The starting design is a nanobody directed at the mRNA interferase MazF. All structures and binding effects described here are computed, and however plausible they look, none has been measured.

Target sequence: MRRGQVWRIPTVGRERTVLVVGADEVTALYGQALCVVVHEPGAFPESLVTVPLTEPVQGVVGVPDVAGFRQARFDHGKLLGRVDTDTMERVEIALRAILEL

Starting nanobody: EVKLVESGGGLVQPGGSLRLSCAASGSSSSLLLMGWYRQTPGKQRDLVADILNVGVTSYGDSVKGRFTISRDNTKNTVYLQMNSLKPEDTAVYYCYGITRGLDFYWGQGTQVTVSS

Computed backbone of the complex, before any changes:
Amino acid sequence: MRRGQVWRIPTVGRERTVLVVGADEVTALYGQALCVVVHEPGAFPESLVTVPLTEPVQGVVGVPDVAGFRQARFDHGKLLGRVDTDTMERVEIALRAILEL
Amino acid sequence: EVKLVESGGGLVQPGGSLRLSCAASGSSSSLLLMGWYRQTPGKQRDLVADILNVGVTSYGDSVKGRFTISRDNTKNTVYLQMNSLKPEDTAVYYCYGITRGLDFYWGQGTQVTVSS
């Protein structure tokens, strides 16, 4: 799993769609990816922190909904694709604001 | 719980100006994001503008260059300066806020009417 990829992964009780935002070197070192959750289309209004996604899947990136997922989740998951550069920049701006960086 | 209260709507001629205000109150009223949506009858709400607590802004394409969003974090208040108003700006304008926990709050709306 690499930064910018969208995956569908198994979690307890349900599948989750996630966008990898963690640095690739840190992900590889610790075997765990920092992600934001991609929610169903229409789950949130569009905003600076709820970023709409059309590719690789339709949804809404809820940037405050950050979580770490271990390699094993991705080993049983499905890579759906990568977000475009503009979407990733919007997500990054929101992450800085949420983290007060 | 956060309450959002809008003010500043009204009737104005094309080319005129209005300033909307929205004050947040209640526990945890320091919001990550504040902004404005608008809705015309029979249409979905459209994003007008929003602003992060750190001052990053965004605008809808139809209002860029005419509208300016700002906020005063000490008053938990967001402002929308609307210049060069057009009849198509006629709508109910809703204040909107998001906490760090993805809790959403909406104001009651204020009517803006642009008509000659």
């Amino acid at each position: 799993m690499r930064r910018g990829q969208v995956w569908r992964i198994p979690t307890v009780g349900r599948e989750r769609t996630v966008l990898v935002v963690g640095a690739d070197e840190v992900t590889a070192l610790y075997g765990q990816a920092l992600c934001v959750v991609v929610h169903e289309p229409g789950a949130f209004p569009e905003s600076l922190v709820t970023v709409p996604l059309t590719e690789p899947v339709q949804g809404v990136v809820g940037v405050p909904d950050v979580a770490g997922f271990r390699q094993a989740r991705f080993d049983h998951g499905k890579l759906l694709g990568r977000v475009d550069t503009d979407t990733m920049e919007r997500v990054e701006i929101a992450l800085r604001a949420i983290l007060e960086l | 719980e956060v309450k959002l209260v809008e003010s500043g709507g009204g009737l104005v001629q094309p080319g005129g100006s209005l300033r909307l205000s929205c004050a947040a109150s209640g526990s945890s009223s320091s919001l990550l994001l504040m902004g404005w949506y608008r809705q015309t009858p029979g249409k979905q709400r459209d994003l007008v503008a929003d602003i992060l607590n750190v001052g990053v802004t965004s605008y809808g394409d139809s209002v860029k260059g005419r509208f300016t969003i700002s906020r005063d974090n000490t008053k938990n208040t967001v402002y929308l300066q609307m210049n060069s108003l057009k009849p198509e700006d006629t709508a109910v304008y809703y204040c909107y806020g998001i906490t760090r926990g993805l809790d959403f709050y909406w104001g009651q709306g204020t009517q803006v009417t642009v008509s000659s």

Numbering runs sequentially along each chain, without an antibody scheme. The binder sits mainly against the target loop from F44 to V49. Binder L33, D50, L52 and S58 gather around target L48, while binder Y37, F104 and W106 meet target P45. Binder Y37 and D50 hydrogen-bond to the loop's backbone at E46 and L48, respectively. CDR2 also reaches the target's helical residues I93 and A97, and R100 in CDR3 forms a salt bridge with target E100.

## Mutant 1: positions 50 and 102

The binder takes D to L at position 50 and L to W at position 102. D50 hydrogen-bonds to target L48, and L102 rests against target F44, G62 and P64. There is reason to expect that the pair makes binding much weaker. No reliable pose emerges. A lost hydrogen bond or crowding by tryptophan could be responsible.

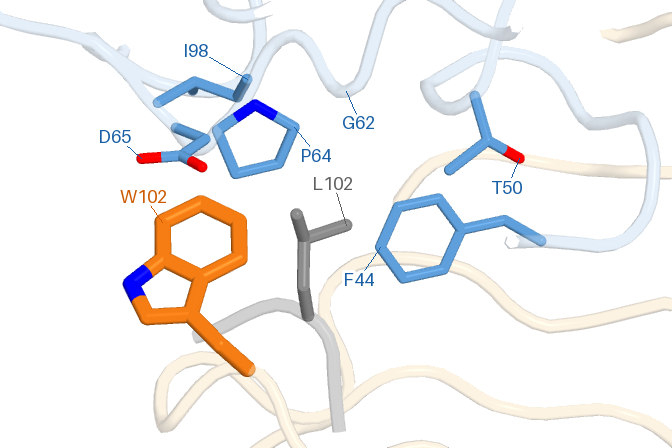
L to W at position 102, overlaid on the earlier pose, with the old side chain gray, the new one orange and target residues including F44, G62 and P64 blue. Throughout, dashed lines are the polar contacts of just the one model drawn; the text counts only contacts that most of the models share.

## Mutant 2: positions 100 and 102

R to V at position 100 accompanies L to N at position 102. Binder R100 bonds with target E100 and the backbone of target I98, while L102 lies against target F44, G62 and P64. With these substitutions, affinity will probably decrease. The binder's placement is uncertain, but valine cannot form arginine's salt bridge, and asparagine may suit the nonpolar patch poorly.

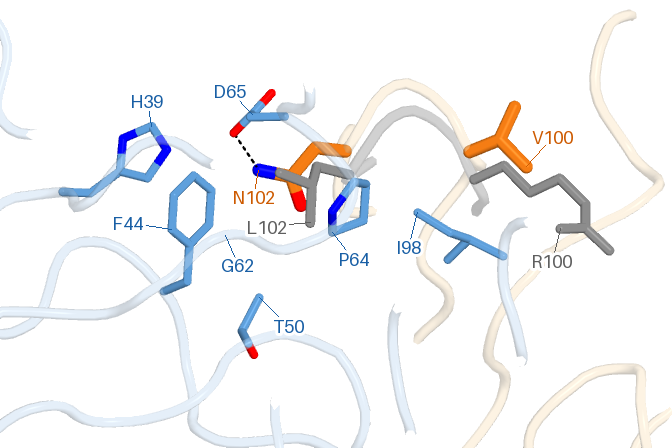
R to V at position 100 and L to N at position 102, with target F44, P64 and I98.

## Mutant 3: positions 52 and 104

This mutant combines L to F at position 52 with F to H at position 104. L52 touches target L48 and A97, and F104 touches target F44, P45 and T50. It would seem from the prediction that affinity ends up far lower. With no dependable pose, crowding at 52 and added polarity at 104 remain guesses.

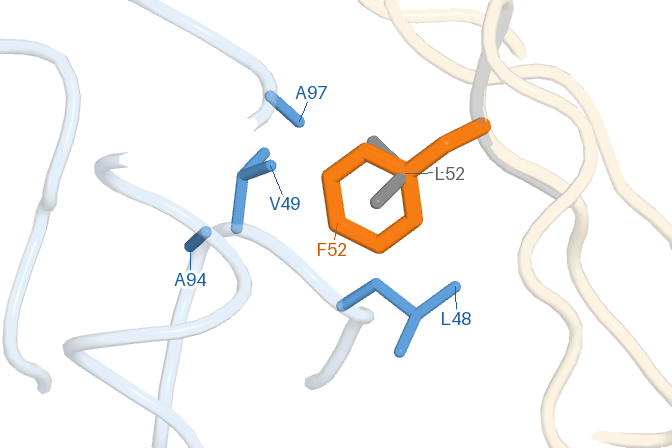
L to F at position 52, overlaid on the earlier pose beside target L48 and A97.

## Mutant 4: position 104

F to L at position 104 removes the ring lying against target F44, P45 and T50. There is reason to expect that this makes binding stronger, and the mutant becomes the best design so far. L104 keeps only P45, but binder L33 now reaches target V49 and binder L102 reaches target H39. A smaller side chain may let its neighbours settle closer.

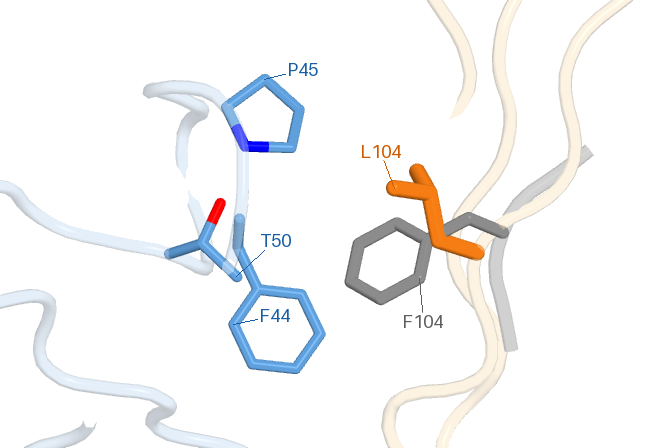
F to L at position 104, with target F44, P45 and T50.

## Mutant 5: position 50

D to Y at position 50 replaces the aspartate that touches target L48 and bonds to its backbone. In that event, affinity will probably fall sharply. The complex cannot be modelled with confidence. A short carboxylate is well suited to accepting a backbone hydrogen bond, and tyrosine is likely too bulky to take its place.

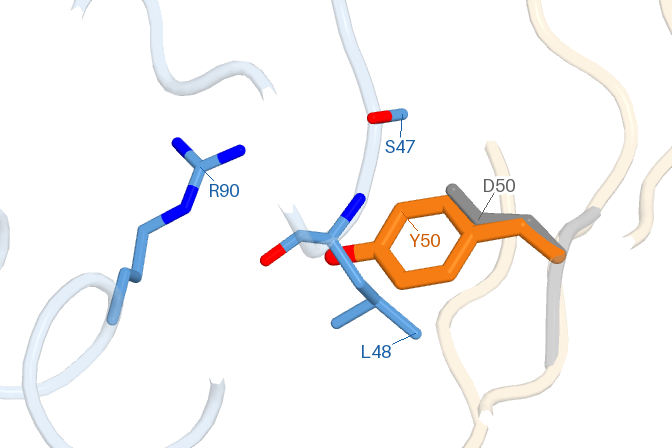
D to Y at position 50, overlaid on the earlier pose with target S47, L48 and R90.

## Mutant 6: positions 57 and 104

T to A at position 57 comes with L to D at position 104. T57 only grazes target L48, and L104 rests on target P45. The pair would seem to leave predicted affinity higher, and both substitutions are carried forward.

A57 remains peripheral, while D104 moves to target F44. Binder Y96 shifts from target S47 to P45, and binder I98 from target V49 to F44. Binder L102 gains target D65, and binder V54 eases off target A97. This repacking may explain the gain, though the mutant alone cannot credit either substitution.

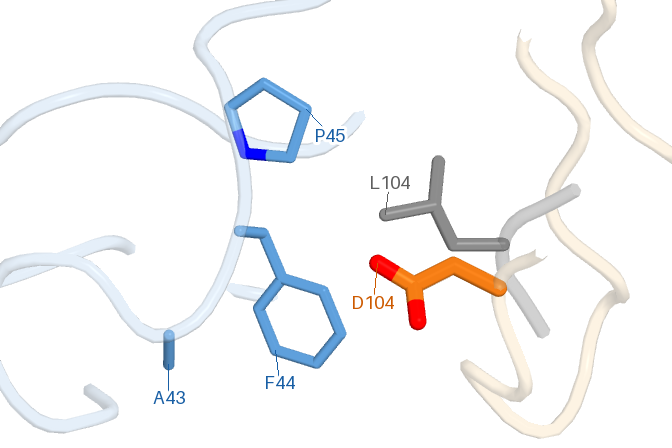
L to D at position 104, with target A43, F44 and P45.

## Mutant 7: positions 50 and 58

The substitutions are D to E at position 50 and S to D at position 58. Both old residues touch target L48, and D50 also meets target S47. There is reason to expect weaker binding. The new residues keep those contacts, including the backbone hydrogen bond, but binder L33 loses target S47 and binder I98 loses target F44. Extra length or charge beside the target's leucine may nudge the binder out of position.

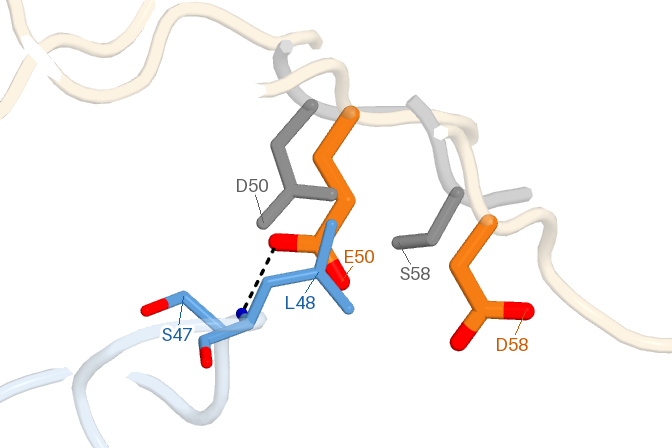
D to E at position 50 and S to D at position 58, with target S47 and L48.

## Mutant 8: positions 54 and 104

V to I at position 54 joins D to L at position 104. V54 skims target A97 and E100, and D104 lies against target F44. With both in place, affinity will probably decrease. I54 reaches target A97 and L104 returns to target P45. Binder Y96 and I98 slip back to target S47 and V49, so undoing the earlier repacking may be the cost.

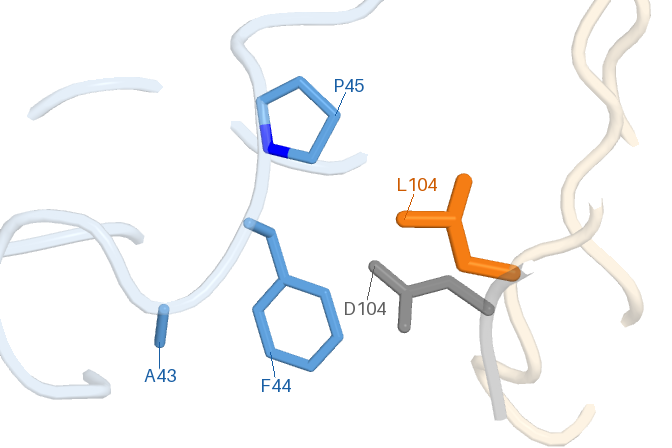
D to L at position 104, with target A43, F44 and P45.

## Mutant 9: positions 54 and 96

Here V to I at position 54 is paired with Y to L at position 96. V54 has little contact with the target, whereas Y96 rests on target P45. It would seem that the pair leaves modelled affinity much lower. I54 meets target A97 and L96 retains P45, but binder I98 and D104 both lose target F44, and binder L102 loses target D65. A loosened CDR3 is a plausible cause.

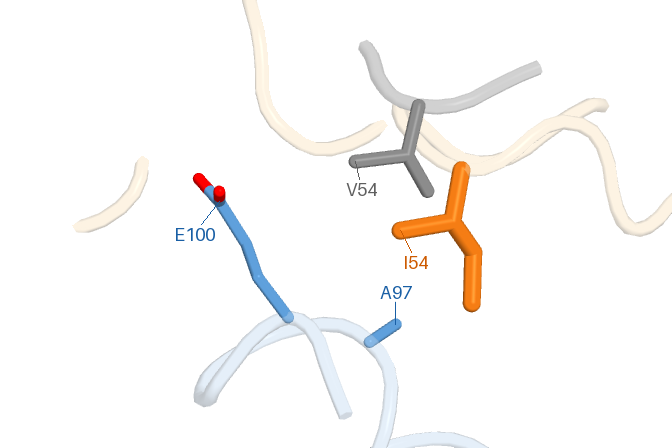
V to I at position 54, with target A97 and E100.

## Mutant 10: position 104

D to L at position 104, made alone, replaces the aspartate beside target F44. There is reason to expect that this weakens binding. L104 takes up target P45, while binder Y96, I98 and L102 lose target P45, F44 and D65, respectively. Since binder A57 is retained, the comparison isolates an advantage for aspartate in this background, perhaps because leucine competes with Y96 for the proline.

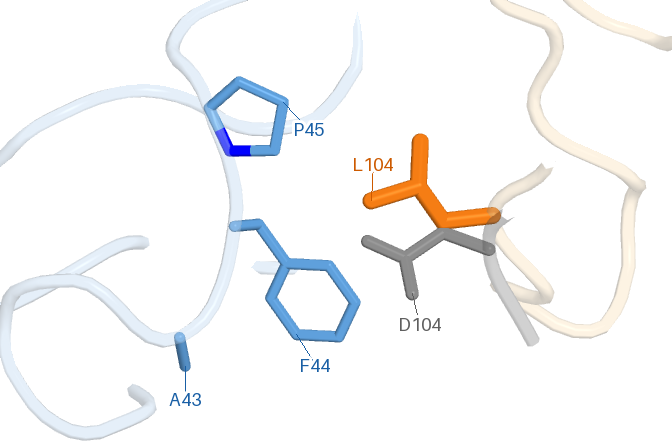
D to L at position 104, beside target A43, F44 and P45.

## Mutant 11: positions 32 and 104

The binder takes L to F at position 32 and D to S at position 104. L32 touches target V49, P64 and I98, and D104 touches target F44. After these substitutions, affinity will probably drop. F32 keeps target P64 and I98 but loses V49, and S104 makes no lasting contact. Either loss along the target loop could matter.

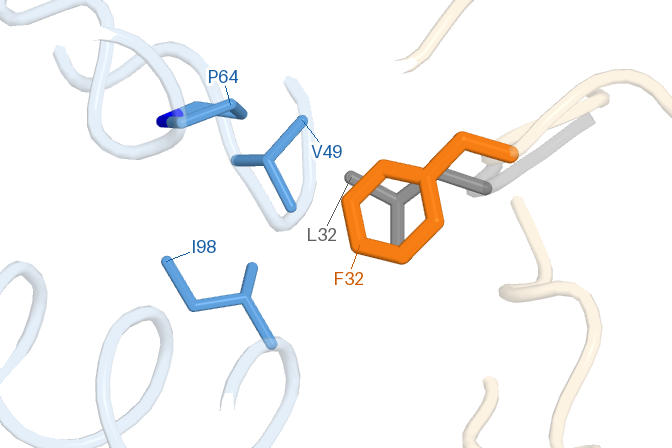
L to F at position 32, with target V49, P64 and I98.

## Mutant 12: position 96

Y to L at position 96 removes the ring resting on target P45, with nothing else changed. This would seem to leave predicted affinity far lower. L96 still touches P45, and binder V54 and I98 gain target A97 and V49. As in mutant 9, however, binder I98 and D104 release target F44, and binder L102 releases target D65. With aspartate at 104, the tyrosine appears to brace CDR3.

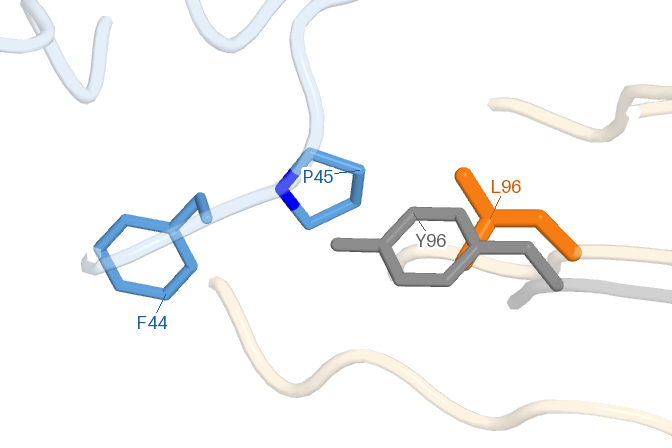
Y to L at position 96, with target F44 and P45.

## Mutant 13: positions 33 and 51

L to F at position 33 comes with I to R at position 51. L33 spans target S47, L48 and V49, while I51 only brushes target L48. There is reason to expect much weaker binding. No trustworthy pose is available to explain it. The ring may crowd the target loop, or arginine may disturb the nanobody's own packing.

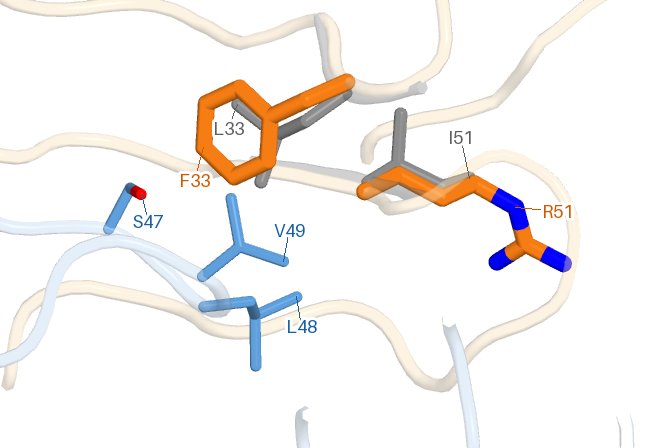
L to F at position 33 and I to R at position 51, overlaid on the earlier pose with target S47, L48 and V49.

## Mutant 14: positions 32 and 50

This mutant carries L to S at position 32 and D to W at position 50. L32 contacts target V49, P64 and I98, and D50 holds the backbone of target L48. In this event, affinity will probably decrease steeply. The binding geometry is unresolved. Tryptophan may pose the same problem as tyrosine at 50, while serine gives up nonpolar surface at 32.

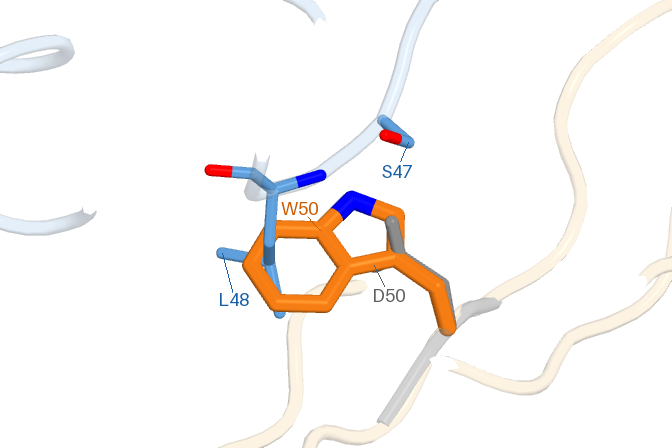
D to W at position 50, overlaid on the earlier pose with target S47 and L48.

## Mutant 15: positions 33 and 98

L to V at position 33 accompanies I to L at position 98. Binder L33 lies along target S47 to V49, and binder I98 touches target F44. It would seem that computed affinity is left far lower. The binder finds no convincing placement. Both substitutions preserve hydrophobicity, which suggests that length or branching matters at one or both sites.

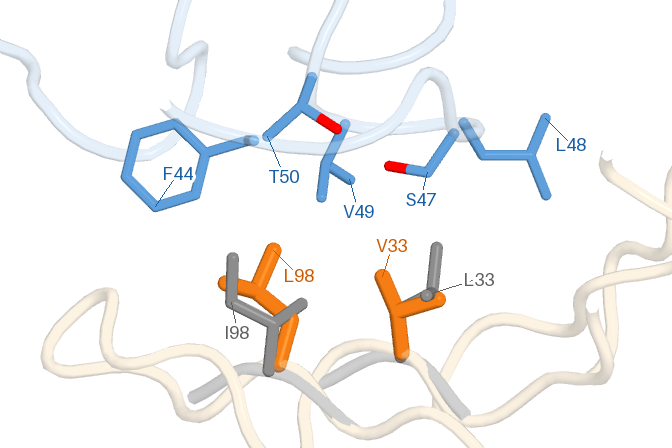
L to V at position 33 and I to L at position 98, overlaid on the earlier pose with target F44 and S47 to T50.

## Mutant 16: positions 96 and 104

Y to L at position 96 is combined with D to L at position 104. Y96 rests on target P45, and D104 on target F44. There is reason to expect that together they make binding stronger, and this becomes the best design so far.

L104 now covers both target F44 and P45, while L96 hardly touches the proline. Binder L32 and V54 gain target A97, binder I98 trades target F44 for V49, and binder L102 loses target D65. Each substitution was unfavorable alone, so their effects depend on each other. Removing the tyrosine ring may give L104 room to lie across both target residues.

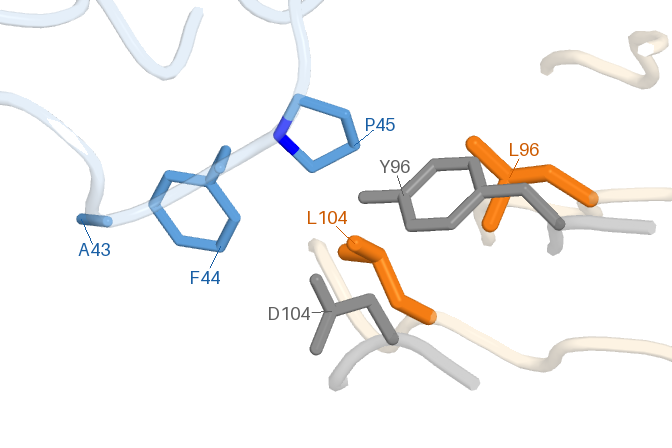
Y to L at position 96 and D to L at position 104, with target A43, F44 and P45.

## Mutant 17: positions 33 and 96

The substitutions are L to Y at position 33 and L to I at position 96. L33 contacts target S47, L48 and V49, and L96 grazes target P45. With this pair, affinity will probably fall a long way. The pose is too uncertain to read. An aromatic ring at 33 may crowd the loop, although an effect of isoleucine cannot be excluded.

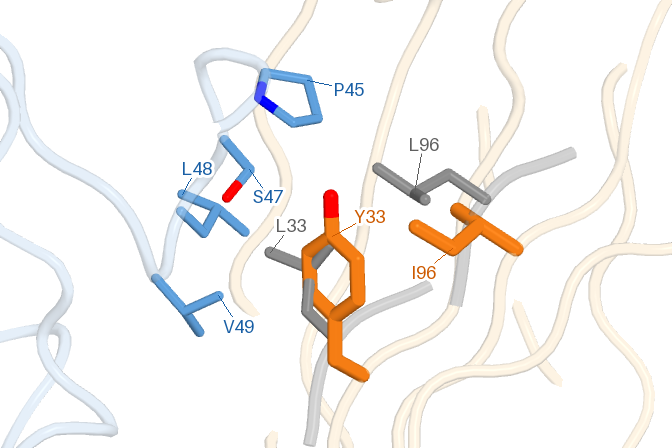
L to Y at position 33 and L to I at position 96, with target P45 and S47 to V49.

## The resulting design

The best design overall is mutant 16: EVKLVESGGGLVQPGGSLRLSCAASGSSSSLLLMGWYRQTPGKQRDLVADILNVGVASYGDSVKGRFTISRDNTKNTVYLQMNSLKPEDTAVYYCLGITRGLDLYWGQGTQVTVSS

It differs from the start by T to A at position 57, Y to L at position 96 and F to L at position 104. It is predicted to bind far more strongly, and its interface is modelled with confidence.

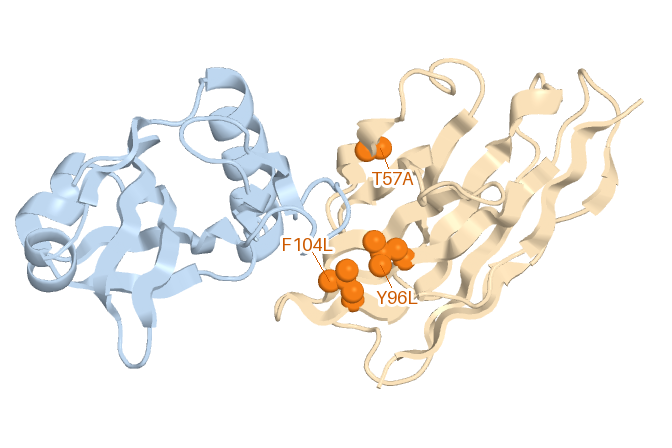
The final complex, with the target pale blue, the binder pale orange and the side chains that differ from the start as orange spheres.

## What MazF wants from a binder

The predictions favor aliphatic side chains fitted around the target's F44 to V49 loop and nearby helix. Leucines at binder positions 32, 33 and 52 together cover target L48, V49 and A97, and binder L102 covers target F44, G62 and P64. The polar anchors are binder D50 on the backbone of target L48 and binder R100 against target E100. Binder Y37 and W106 flank target P45, though neither was varied.

Binder positions 96 and 104 are best chosen together. Alongside Y96, the predictions prefer aspartate to leucine at 104, but leucine at both sites does better still.

They disfavor replacing binder D50, most clearly with an aromatic residue. Mutants with rings at 32, 33, 52 or 102, or without R100, also fare worse, although each carries a second substitution. The favored pattern keeps the short acid at 50, the arginine at 100 and leucine-sized side chains on the nonpolar contacts.